Point mutations in a helical minibinder against a Paenibacillaceae glyoxalase family protein

The starting design is an 85-residue minibinder that rests its third and fourth helices against the target, a glyoxalase/bleomycin resistance protein/dioxygenase from Paenibacillaceae.

Target sequence: MNEQPQGQEASKPSSPIKSKIGSVFVPVKDIERARSWYCKVLGLNEADCEILFGHLCPLPMEGTGILLDMMPMWGGDKPGGPPSIETPAFMLMTGNLQGSFDYLKELGAEFVTEIENNHWFVVKDPDGNKLMICGERE

Starting design: SEQEELEAIVARDYGEEALSFLRYLLREAAKAAKRLRANPDDEDAKKEILKIEYGLVILIQDAHQEGKSFTPAQIRLLKRVAKSQ

Modelled complex:
């Protein structure tokens, strides 16, 4: 009679939830303004970034995608719109950290930090969401 | 119909699980739309519409994660079919 391996699962938790992020929701107050800004920042064509149902805009990104969301279910329908992400929640990667900093400066982005440790910086999007831009390392 | 066209595209290009999810979402959309036509102030039906919209966006994003992409024309067709419910 073959026994099932009884102890292989006992040393770590078993979960039906995958260790994978499906989407990152970014709360925005003006979906068309947000789409324009993120397309400029991420090098996306607006024609590929359809606004759906008047309040959702999935960005066609490598790997985990950003979903721009006016958050009507989550308080975004109130005066002032949805709250912003007040701490950096995720990193956007770059192969050229200084070039990215200069590009965002020319776009007029609001910077939260300078370049730190020759490694990363933080900016705000037009809705005040804080984003980390992080240099790739070899 | 446009719905039959969308379903055929989804079945052909994205598989039977995607088609089953789409059909579920469209059925729930039709139920919520019927409730709203009967009572435009039905807040539960309005919330159901928002949940269905998340489902439709999830369908698009699941395709991206599998290395597939809805074309802009297919997304516009999906929008029209969803709105027609």

Helix 3 supplies most of the interface, laying binder Y54 and V57 across target strand residues F25, L56, P58 and L67, while their neighbours reach the surrounding loops. Helix 4 meets the target loop around E50 and L52. All structures described here, and every gain, loss or lack of change in binding, are computational estimates rather than measurements. Each round tests one mutation on the parent sequence, the best design up to that point.

Round 1. Q61M likely makes the design a tighter binder than the starting sequence. Binder Q61, on helix 3, hydrogen bonds to target S23. Methionine gives up that bond and packs against target S23, P58, G65 and L67, suggesting that this largely nonpolar patch suits a hydrophobic side chain better than an amide. Q61M is carried forward.

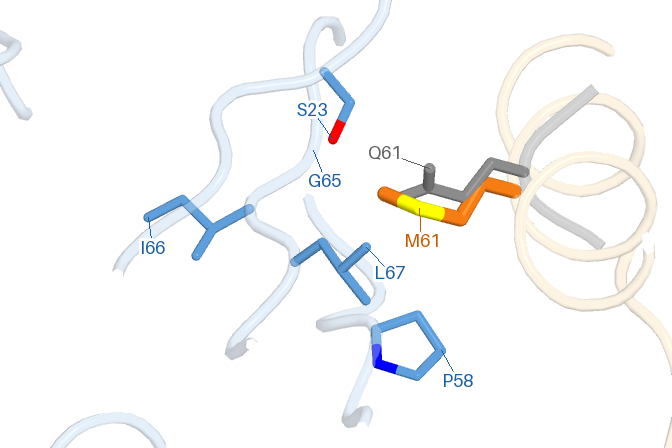
Q61M, with the old side chain in gray, the new one in orange, and target S23, P58, G65, I66 and L67 in blue. Here and below, any dashes link polar atoms that lie close in one sampled model; only those that persist from model to model count as bonds in the text.

Round 2. Given E17S, predicted binding stays level. The position lies on binder helix 2, where neither glutamate nor serine keeps a lasting contact with the target. The parent sequence retains E17.

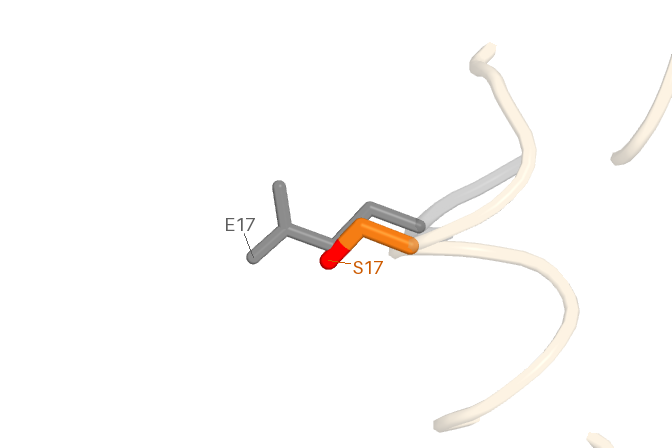
E17S, with no target residue near enough to draw.

Round 3. V57W is predicted to reduce binding. Binder V57, midway along helix 3, sits among target L52, L56, P58 and L67. Tryptophan reaches target S23 and F25 but leaves target L56. Binder M61 also loses its packing against target P58 and G65, as does binder Y54 against target D69, although binder K79 gains a hydrogen bond to the target I51 backbone. The large ring probably crowds its neighbours, and V57 stays.

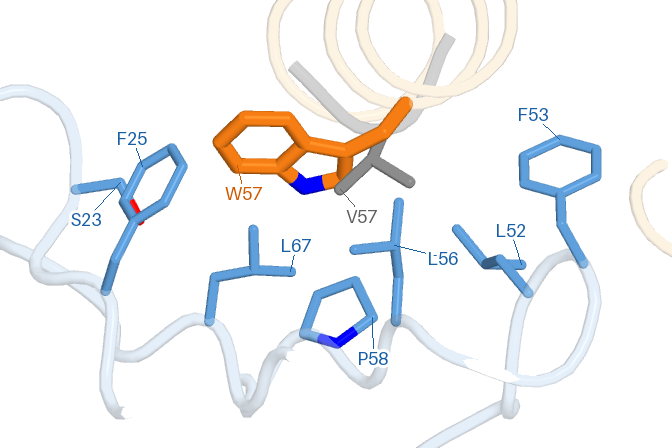
V57W among target S23, F25, L52, L56, P58 and L67.

Round 4. The binder bearing I75Y is expected to engage the target less tightly than the parent sequence does. Both side chains lie against target E50 from helix 4, so the bulkier tyrosine finds no new partner. Binder Y54 meanwhile stops packing against target D69, which may reflect a shift in how the binder sits. I75 is kept.

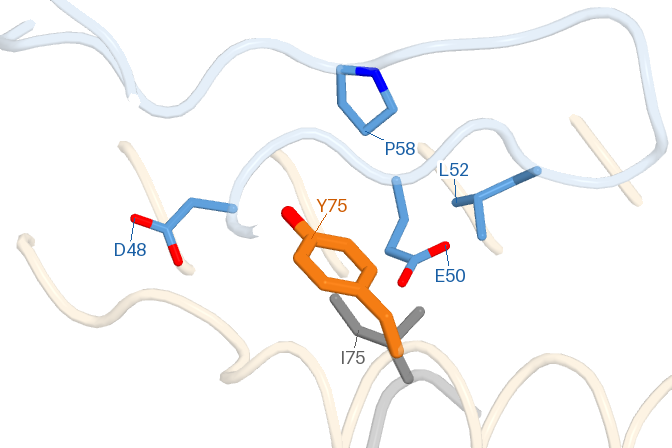
I75Y near target D48, E50, L52 and P58.

Round 5. A29L likely makes binding neither tighter nor looser. This helix 2 position has no persistent contact with the target as alanine or leucine, so the added hydrophobic surface appears to go unused at the interface. The mutation is set aside.

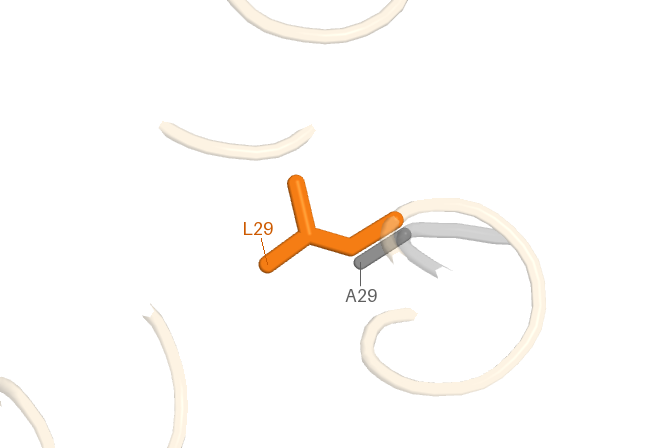
A29L, with no target residue within drawing range.

Round 6. With L56V, modelled binding holds steady. Binder L56, on helix 3, leans on target F53, and valine preserves that contact. A smaller aliphatic group seems sufficient beside this ring, but offers no advantage, and leucine remains.

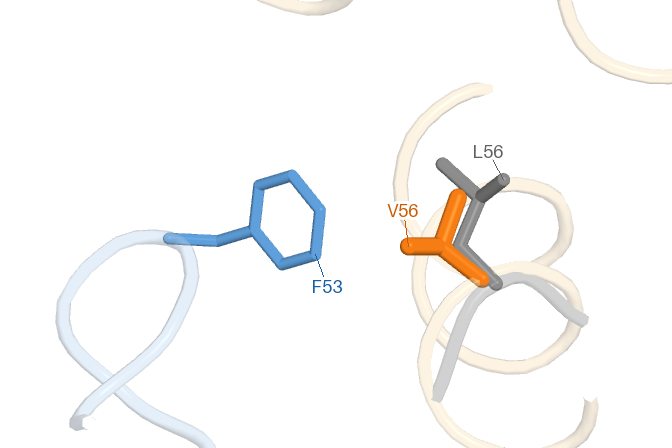
Binder mutation L56V beside target F53.

Round 7. Q65I reduces computed binding. Binder Q65, on helix 3, hydrogen bonds to the backbone of target G22. The isoleucine side chain cannot form that bond and only grazes target G22 and G63. These loop glycines offer backbone groups but no side chains to pack against, which probably favors a polar partner. Q65 is retained.

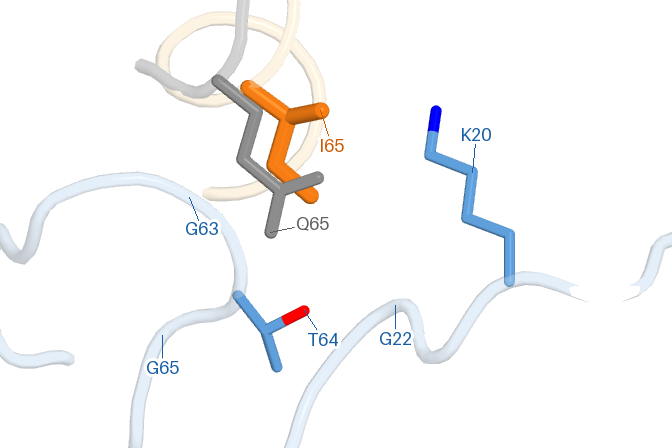
Q65I near target K20, G22, G63, T64 and G65.

Round 8. The E53W variant is predicted to hold the target less tightly than the parent sequence. Binder E53, on helix 3, rests against target F53 and hydrogen bonds to target H55. Tryptophan contacts both residues without the bond. Elsewhere, binder A82 gains packing with target F53, while binder Y54 loses it with target D69. The added nonpolar contact apparently fails to repay these losses, so E53 stays.

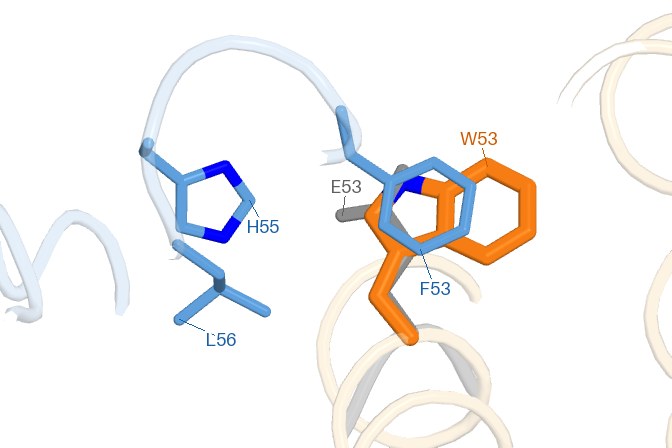
E53W with target F53, H55 and L56.

Round 9. H64F likely yields a looser binder than the parent sequence. Binder H64, on helix 3, lies against target P60 and hydrogen bonds to the backbone of target M61. Phenylalanine spreads across target P58, L59 and P60 but has no polar ring atom. The backbone bond may therefore matter more than broader packing, and H64 is kept.

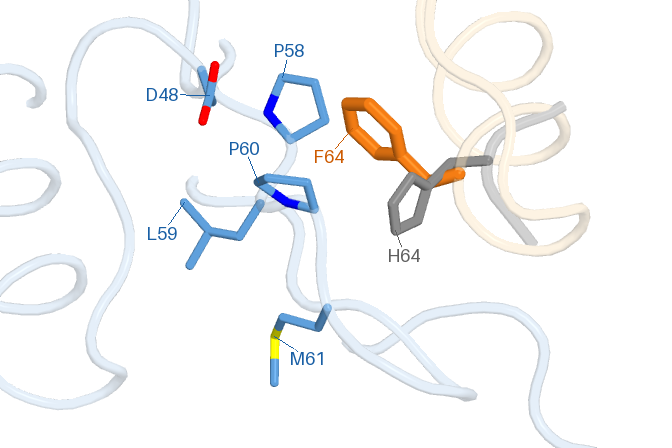
H64F near target D48, P58, L59, P60 and M61.

Round 10. Given Y54V, predicted binding stays about level. Binder Y54, on helix 3, contacts target F25, D69, M73 and W74, with hydrogen bonds to D69 and W74. Valine touches only target F25 and L56, and binder I75 loses contact with target E50. The contacts do not explain why so much can be removed at no clear cost. The parent sequence keeps Y54.

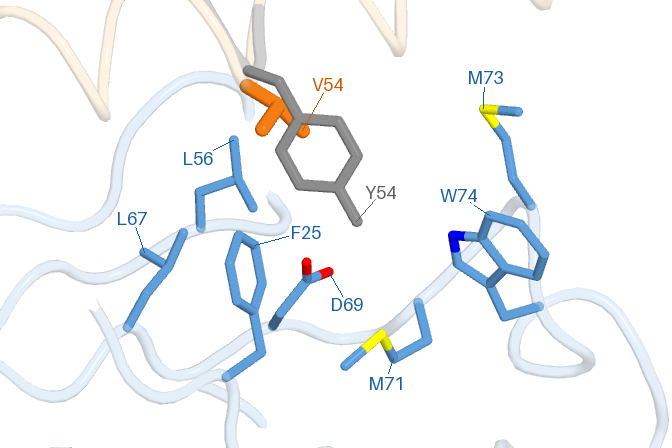
Y54V among target F25, L56, D69, M73 and W74.

Round 11. I58F is predicted to boost binding. Binder I58, on helix 3, makes no sustained contact with the target, whereas phenylalanine reaches target F25. The longer aromatic side chain plausibly extends the hydrophobic interface over the target strands. I58F joins Q61M in the parent sequence.

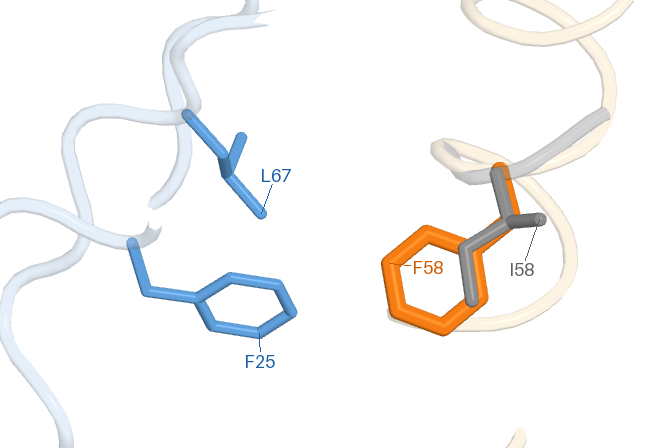
I58F beside target F25 and L67.

Round 12. The binder bearing A82S is expected to engage the target about as tightly as the parent sequence does. Either residue at this helix 4 position merely brushes target F53. Binder Q65 gains a hydrogen bond to the target G63 backbone, with no evident benefit, and the mutation is not adopted.

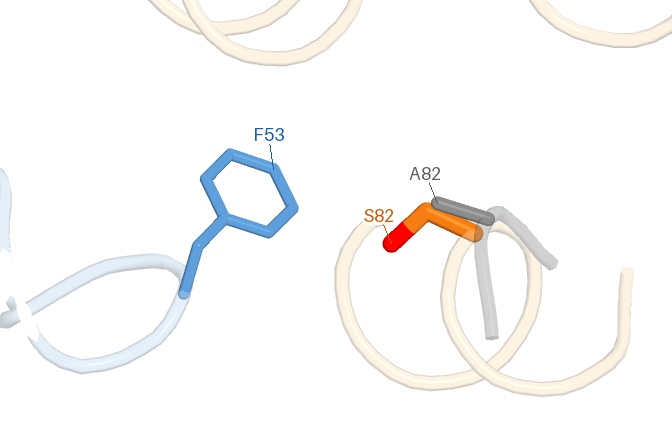
A82S beside target F53.

Round 13. M61L likely loosens binding. Binder M61 fits against target P58, G65 and L67, and leucine keeps P58 and L67 but loses G65. Taken with the earlier glutamine comparison, this suggests that the site favors both nonpolar character and the reach of a flexible, unbranched chain. Methionine stays.

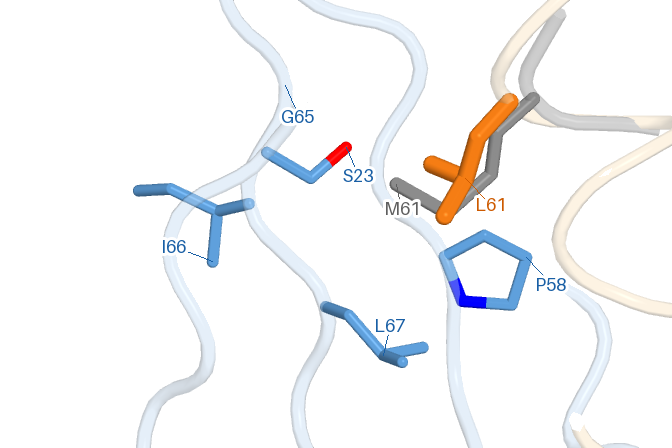
Binder mutation M61L among target S23, P58, G65, I66 and L67.

Round 14. With K47Q, computed binding is essentially unchanged. Both lysine and glutamine make only glancing contact with target M73 from helix 3, so the positive charge seems to matter little at this edge of the interface. K47 remains.

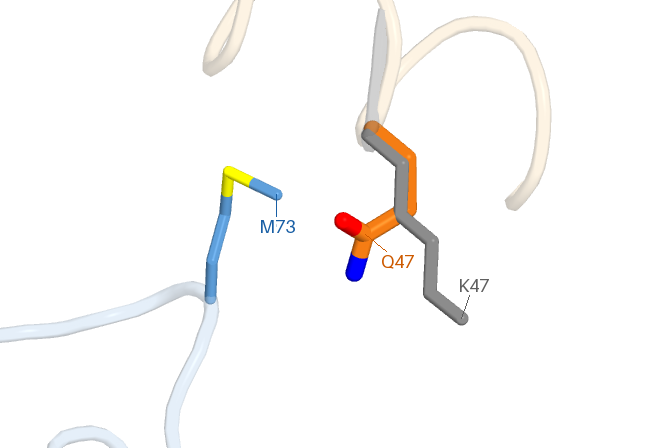
K47Q beside target M73.

Round 15. H64L sharply reduces predicted binding. Leucine maintains the contact with target P60 but forfeits the hydrogen bond to the target M61 backbone. Both replacements of binder H64 lack this bond, which supports its importance. Leucine may fare worse because it also lacks the wider packing of phenylalanine. H64 is retained.

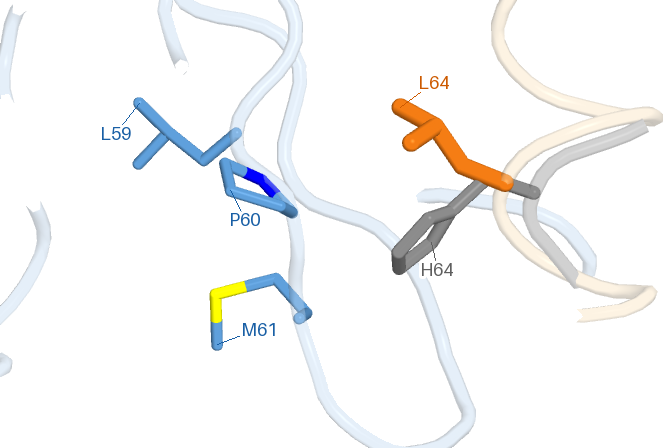
H64L near target L59, P60 and M61.

Round 16. The V57I variant is modelled to engage the target far less tightly than the parent sequence. Valine and isoleucine both touch target L52, F53, L56, P58 and L67, so the contacts do not account for the drop. Since tryptophan is also unfavorable here, the site may have little room for anything larger than valine. V57 stays.

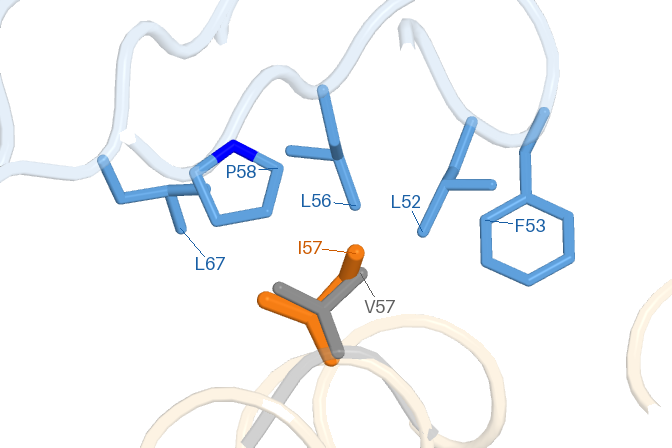
V57I among target L52, F53, L56, P58 and L67.

Round 17. K79E likely makes a tighter binder than the parent sequence. Binder K79, on helix 4, forms a salt bridge with target E50 and rests on target L52. Glutamate packs against target L52 and F53 and hydrogen bonds to the F53 backbone. Binder R76 takes over the salt bridge, binder P72 meets target E50, and binder I75 reaches target L52. In exchange, binder Y54 loses contact with target L56, and binder V57 with target F53. The charge reversal appears to seat helix 4 better along this loop while leaving target E50 paired. K79E is carried forward.

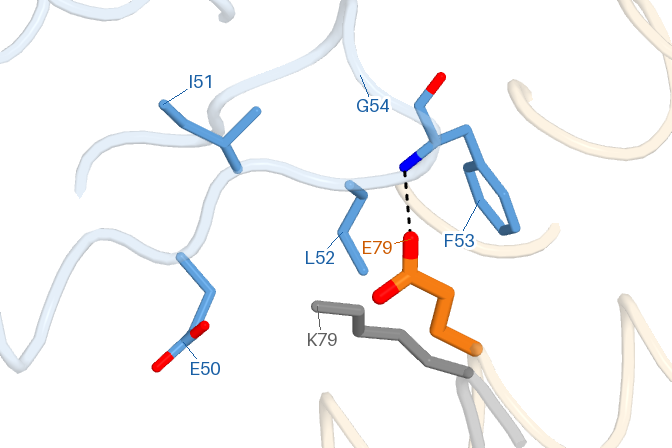
K79E along target E50, I51, L52, F53 and G54.

The best design overall is Q61M+I58F+K79E. Its predicted binding is far better than that of the starting design, and its interface is modelled with confidence.

Final design: SEQEELEAIVARDYGEEALSFLRYLLREAAKAAKRLRANPDDEDAKKEILKIEYGLVFLIMDAHQEGKSFTPAQIRLLERVAKSQ

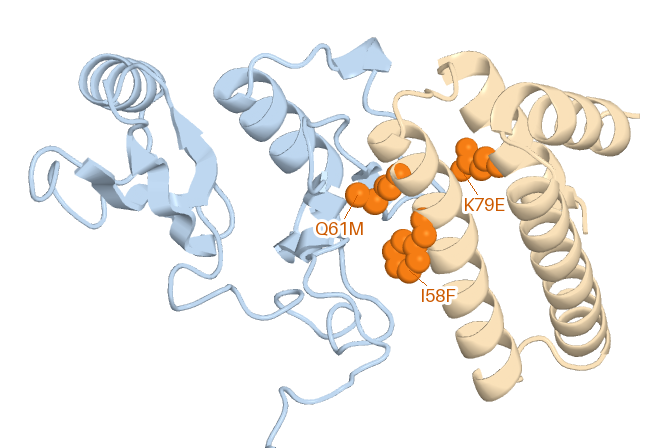
The final complex, with the target in pale blue, the binder in pale orange, and the side chains of Q61M+I58F+K79E as orange spheres.

The predictions favor a closely fitted hydrophobic face on binder helix 3, covering target F25, P58 and L67. That means a small valine at binder position 57, an aromatic ring at 58 and a long, flexible methionine at 61. Binder Y54 makes extensive contacts nearby, although valine does about as well there.

Around this core, the predictions favor polar residues that hydrogen bond to the target loops: binder E53 to target H55, and binder H64, Q65 and E79 to the backbones of target M61, G22 and F53, respectively. On helix 4, binder R76 supplies a positive charge for target E50, with binder I75 packed alongside.

The changes to avoid are enlarging binder V57, replacing binder M61 with leucine or I75 with tyrosine, and exchanging the hydrogen-bonding side chains at binder positions 53, 64 and 65 for hydrophobic ones. V57I and H64L carry the largest predicted penalties. The mutations tested at binder positions 17, 29, 47, 56 and 82, away from the interface or at its margins, leave predicted binding about the same.